Target, a bacterial protein-glutamate methylesterase: MKYELVVIGASLGGLNSLRGVLSALPGTFRLPVAIVQHRSSDADDTLQFLLQKESARPVREVEDKEAIVPGKIYLAPGGYHLLVEEDHFALSTEASVNHAQPSIDLLFKTAAEHFGSRVVGVVLTGTGTDGALGLAEIECGGGVALIESRQTAFAQEMPAAAIEATLHATELKLEEIGPYLVKLDREQEAG

Starting minibinder: GPPIRPYSRAEWEALTPEEQAEVQANRRVRREAAERVFPRLLDAREAGDGEEAYRLAEELNRLI

Predicted complex (target, then binder):
């Protein structure tokens, strides 16, 4: 497989951006997707519920050691970092990172460590700089780096930081990101 | 009342039926609030009201 995992990070304005991306993924979309949306530690299942309404694919909050399987959308629960291990996710409260929990950088970094060039990373709207370093690591590992254009992002700081941290990341308007992921998914079928 | 956080299967099954009902009612309130805020955020953004859009986006992020 050319790609094994899509990882997506969002913060302020993320519901709109995530719904825009997920609504464009058809029922035949096979790449697993893991999402960190910055959210409080007391978050319930509201985000999962709202994203499921727009997704032809199952959307579920990750349980510790849950297998990474094709065709699912995985969401980091509030209060835990979502990490990638070889064939499953891990949930952790023991990160050395001083920033958001869940952390976009930790999802992206661990994905790059385990999948190398087979990772597609996406930074969407948000404040702060979480995700910029992780996206750079995905790019350095030979993976694909995508950034929501500041033209469509509700909050531009996170996209701007990601642009500054990467060399060749592809900037896409929100409505272009889902179709781009579909193109990547179909490319592995042709191989 | 019991917290609205996500529950493991075991944690959920340990709640009384009354506690489960209270959690579900609180979740419903939160979902309905988010569904009211989201269109207002989109409208404020369309109108170019950046201050209102920012406040609504922060409110929405606290609900999801």
């Amino acid at each position: 497989m050319k790609y094994e995992l899509v990882v997506i990070g969002a913060s302020l304005g993320g519901l709109n951006s995530l719904r825009g991306v997920l609504s464009a993924l058809p029922g035949t979309f096979r790449l697993p997707v893991a999402i960190v949306q910055h959210r409080s530690s007391d978050a319930d299942d509201t985000l999962q519920f709202l994203l499921q309404k727009e997704s032809a694919r199952p959307v579920r909050e990750v349980e510790d050691k849950e297998a990474i399987v094709p065709g699912k959308i995985y969401l980091a629960p509030g209060g835990y970092h979502l990490l990638v291990e070889e064939d499953h996710f891990a949930l952790s409260t023991e990160a050395s990172v001083n920033h958001a929990q869940p952390s976009i950088d930790l999802l992206f970094k661990t994905a790059a460590e385990h999948f190398g060039s087979r990772v597609v990373g996406v930074v969407l709207t948000g404040t702060g700089t979480d995700g910029a370093l992780g996206l750079a690591e995905i790019e350095c590992g030979g993976g694909v780096a995508l950034i929501e254009s500041r033209q469509t992002a509700f909050a531009q700081e996170m996209p701007a930081a990601a642009i500054e941290a990467t060399l060749h990341a592809t900037e896409l308007k929100l409505e272009e990101i889902g179709p781009y992921l579909v193109k990547l998914d179909r490319e592995q079928e042709a191989g | 009342g019991p917290p609205i956080r996500p529950y493991s299967r075991a944690e959920w099954e340990a709640l009384t039926p009354e506690e489960q009902a209270e959690v579900q009612a609180n979740r419903r309130v939160r979902r309905e609030a988010a569904e009211r805020v989201f269109p207002r955020l989109l409208d404020a953004r369309e109108a170019g009201d950046g201050e209102e859009a920012y406040r609504l986006a922060e409110e929405l992020n606290r609900l999801i």

Every structure and binding effect described here is computed rather than measured.

Problem. The starting minibinder is the first working design. Its R31, in helix 2, forms a salt bridge with target D45 and touches T46 and F49; its L60, in helix 3, touches target L15. Is R31M+L60W better, worse or the same for binding?

Solution. Far worse, as predicted. The candidate has no reliably modelled bound position, so contacts cannot explain the loss, and neither mutation can be blamed alone.

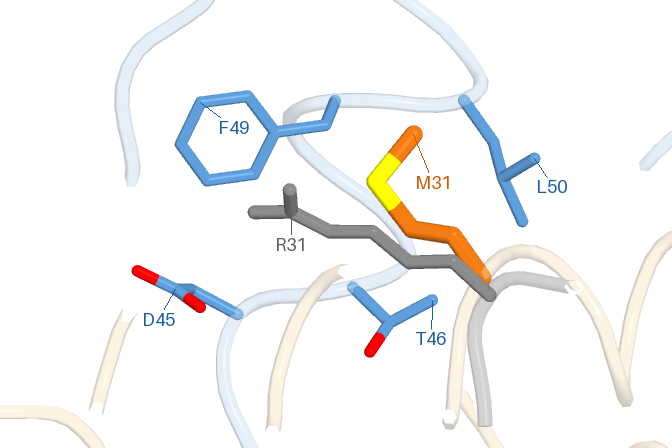
R31M, with the old side chain gray, the new one orange, and target D45, T46, F49 and L50 blue. In every panel, a dashed line is a polar contact in that particular model; the description keeps to bonds found in a majority of the models.

Problem. Binder N61, in helix 3, rests against target L12. Any binding penalty from N61H?

Solution. None is predicted, and no bonus either. Histidine keeps L12 and reaches target S11 and H38, but binder R30 loses its salt bridge to target D42, perhaps offsetting this.

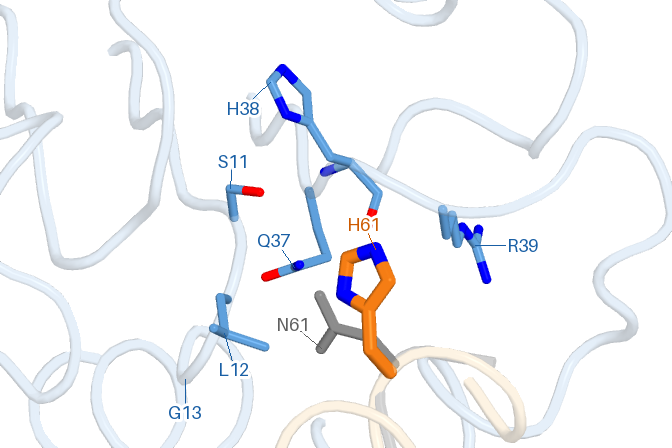
N61H beside target S11, L12 and H38.

Problem. Binder L42, in helix 2, only grazes target N16. Is L42T a gain or a loss?

Solution. Seemingly a wash in the prediction. Threonine makes no lasting target contact, suggesting that this position contributes little.

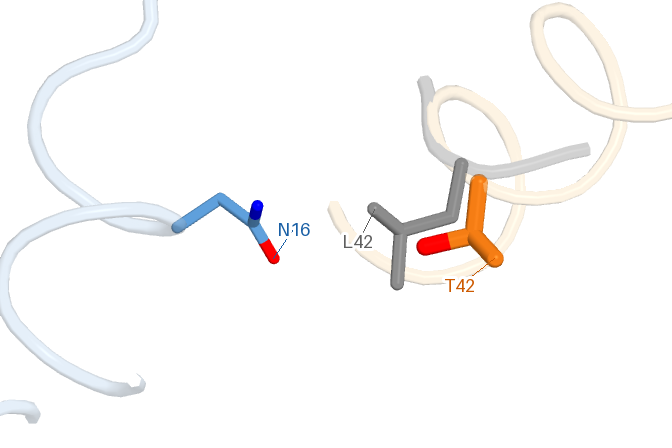
L42T near target N16.

Problem. Binder R31 pairs with target D45 and lies against T46 and F49. Does R31Y compromise binding?

Solution. Yes, predicted binding is severely compromised. Tyrosine keeps only T46, and binder R30 loses its bonds to target D42. A bulky, neutral ring probably suits this acidic stretch poorly.

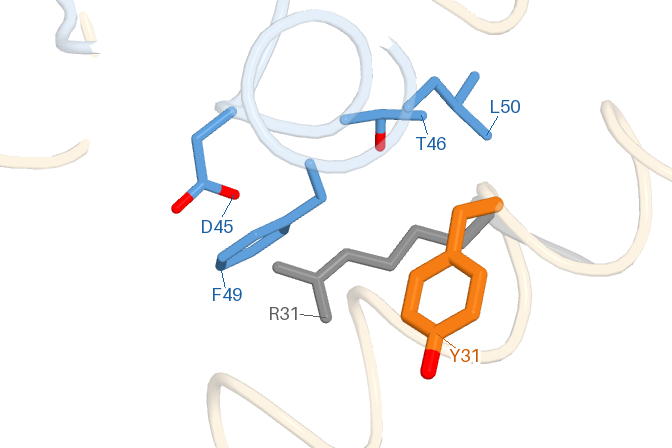
R31Y with target D45, T46 and F49.

Problem. In helix 2, binder R27 touches target D44, while binder R45 hydrogen-bonds to the backbone of target T152 and A153 and touches F154. Is R27K+R45E better, worse or the same?

Solution. About the same, by prediction. Lysine forms a salt bridge with target D45; glutamate keeps F154 but loses the backbone bonds. The effects may cancel, or both may be small.

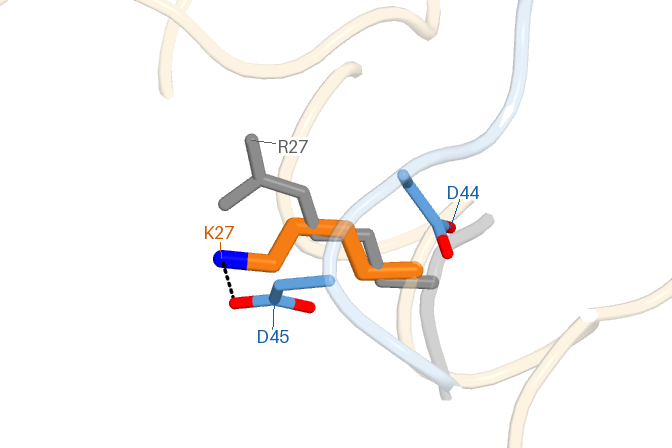
R27K near target D44 and D45.

Problem. Binder L41, in helix 2, leans on target F154. Any binding penalty from L41F?

Solution. None; it's a predicted bonus, and the working design adopts it. Phenylalanine keeps F154 and reaches target N16, so the larger ring plausibly fills the space between them. Elsewhere, binder R27 gains a salt bridge to target D45.

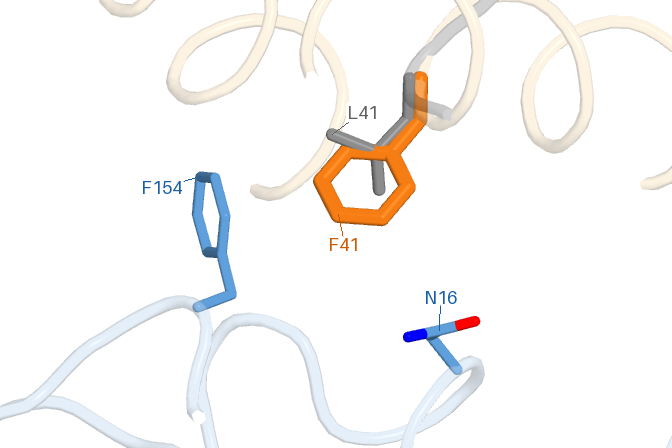
L41F with target N16 and F154.

Problem. The binder's terminal I64 nestles against target L15, Q37 and L47, and its backbone hydrogen-bonds to R39. Is I64Q a gain or a loss?

Solution. Seemingly a loss, as modelled. Glutamine retains the backbone bond and L47 but gives up L15 and Q37, and binder R30 loses its bonds to target D42. A polar amide probably fits this largely hydrophobic patch less well.

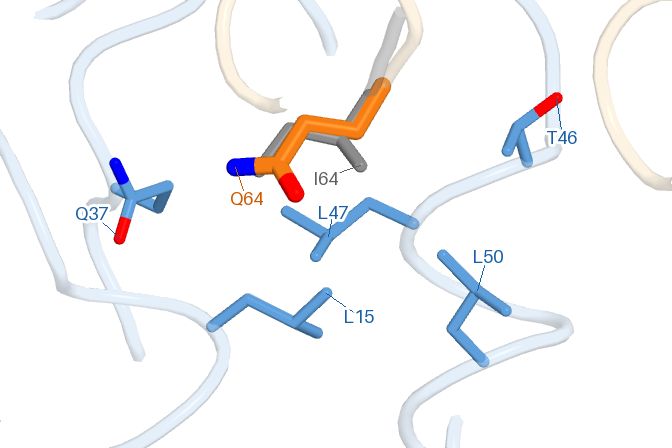
I64Q among target L15, Q37 and L47.

Problem. P6, in the binder's opening loop, touches target A43 and D44. Does P6N compromise binding?

Solution. No, predicted binding is intact, though no stronger. Asparagine exchanges those contacts for a hydrogen bond to target E61, apparently an even trade.

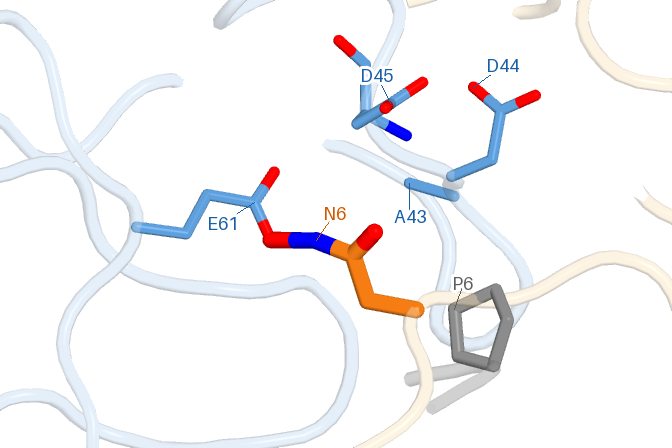
P6N with target A43, D44 and E61.

Problem. Binder P2, in the same loop, has no persistent target contact. Is P2L better, worse or the same?

Solution. Much the same in the computation. Leucine finds no partner either, which likely explains the indifference.

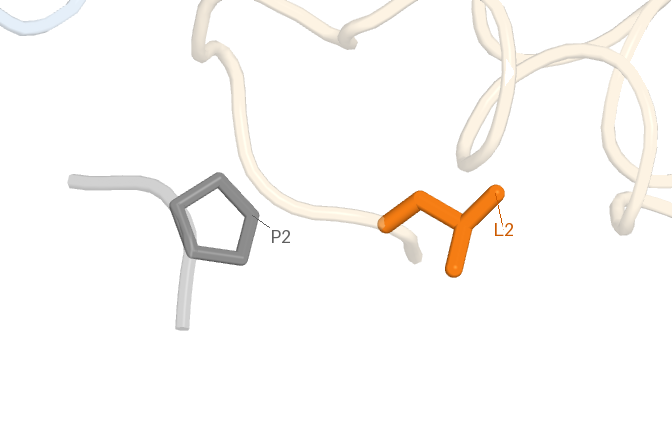
P2L, with the old binder overlaid on the new pose and no target residue near enough to draw.

Problem. Binder R5, in the opening loop, brushes target S41 and A43; binder R9, in helix 1, brushes target E63. Any binding penalty from R5I+R9T?

Solution. None; the prediction is a bonus, and both join the working design. Isoleucine lies along target D42, A43 and D44, while threonine hydrogen-bonds to E63 through backbone and side chain. Binder Y7 also gains bonds to the backbone of target S41 and G78. Shorter side chains may let this segment settle closer, though neither mutation can be credited alone.

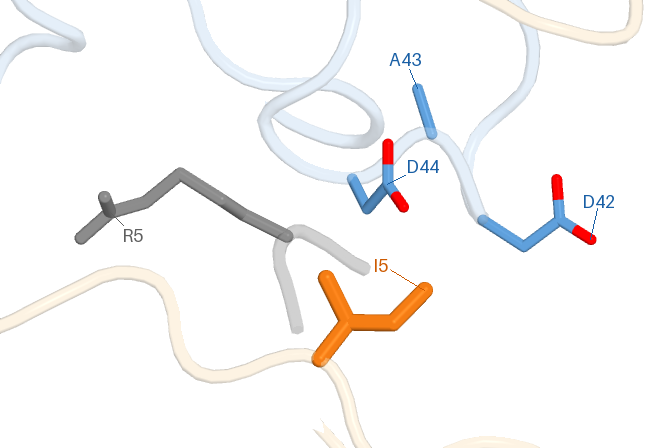
R5I by target D42, A43 and D44, with the old binder overlaid on the new pose.

Problem. Binder N61 still touches target L12. Is N61L a gain or a loss?

Solution. Seemingly neither, as computed. Leucine touches L12 just as asparagine and histidine do, so this contact appears undemanding about polarity.

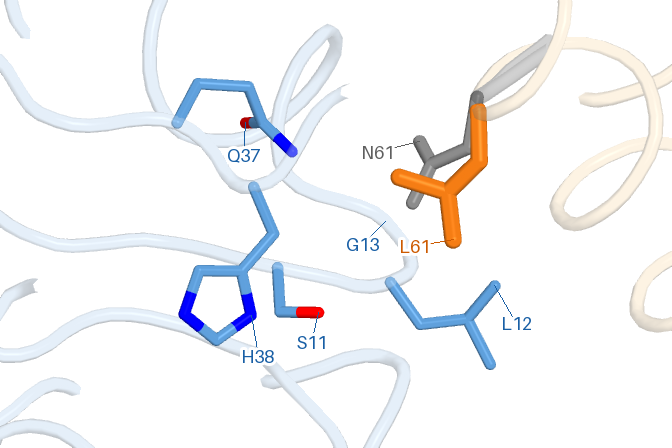
N61L beside target S11, L12 and H38.

Problem. Binder F38, in helix 2, sits against target L15, N16 and R19. Does F38V compromise binding?

Solution. No, modelled binding is essentially unchanged. Valine only skims L15 and R19, and the contacts do not explain why losing the ring costs so little.

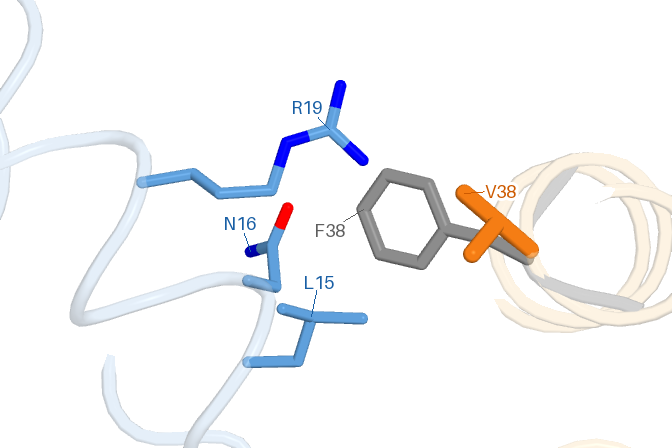
F38V facing target L15, N16 and R19.

Problem. Binder Y7, in the opening loop, hydrogen-bonds to the backbone of target S41 and G78 and touches P77, G78 and Y80. Is Y7K better, worse or the same?

Solution. Better, by prediction, and the working design takes it. Lysine keeps those bonds and the Y80 contact, adding a bond to the backbone of target A43. Its flexible, charged tip probably suits backbone carbonyls. Binder R30 also regains its salt bridge to target D42.

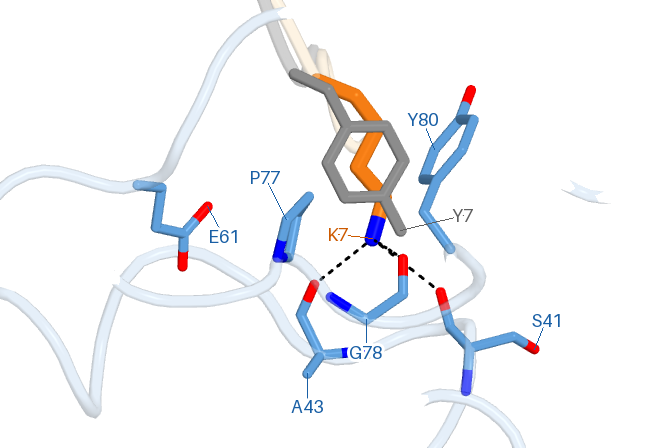
Y7K among target S41, A43, G78 and Y80.

Problem. Binder R31 still pairs with target D45 and touches T46 and F49. Any binding penalty from R31P?

Solution. Yes, a predicted penalty. Proline keeps T46 and F49 but loses D45. The missing polar bond is a likely cause, and proline may also strain helix 2.

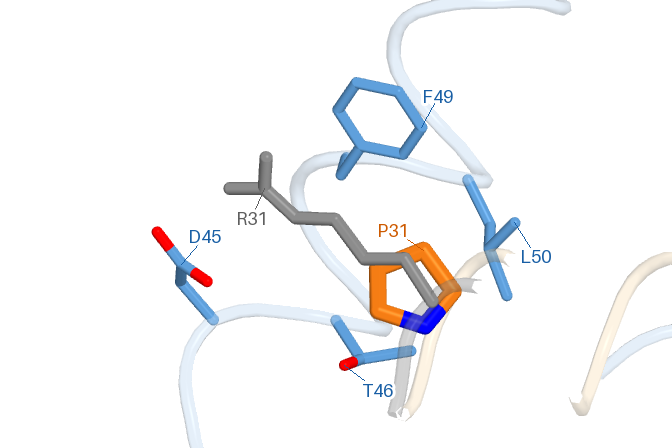
R31P with target D45, T46 and F49.

Problem. Given the same contacts between binder R31 and target D45, T46 and F49, is R31H a gain or a loss?

Solution. Seemingly a wash in predicted binding, so arginine stays. Histidine hydrogen-bonds to D45 and keeps T46 and F49. Since tyrosine and proline both lose D45 and fare worse, a polar bond there appears to matter, though it need not be a salt bridge.

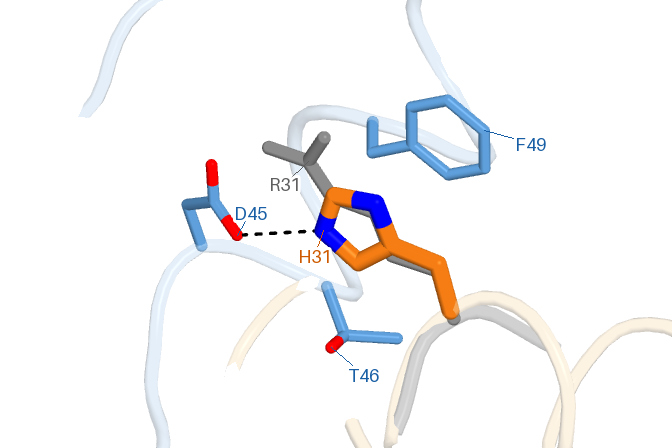
R31H with target D45, T46 and F49.

The best design overall carries R5I+Y7K+R9T+L41F, has a confidently modelled interface, and is predicted to bind far better than the start.

Its sequence: GPPIIPKSTAEWEALTPEEQAEVQANRRVRREAAERVFPRFLDAREAGDGEEAYRLAEELNRLI

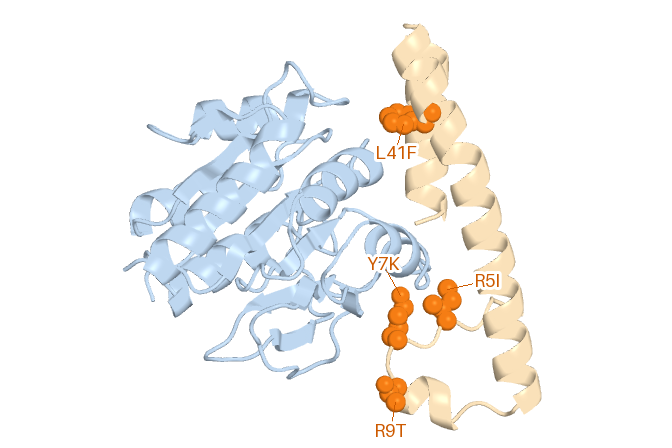
The final complex, with the target pale blue, the binder pale orange, and side chains that differ from the start as orange spheres.

The predictions favor a binder that engages both the target's acidic D42–D45 loop and its hydrophobic surfaces around L12, L15 and F154. On the polar side, they favor arginine or histidine at binder position 31 to bond with target D45, alongside the binder's positively charged residues 27 and 30. Lysine at binder position 7 suits the target's backbone, and isoleucine at 5 with threonine at 9 is favored as a pair.

On the hydrophobic side, they favor phenylalanine at binder position 41 and isoleucine at 64, while binder A53, Y54 and A57 cover the patch formed by target L12 and F154. Binder positions 2, 6, 38, 42 and 61 tolerate the mutations tried, without benefit. The predictions argue against tyrosine or proline at 31, glutamine at 64, and the combination R31M+L60W.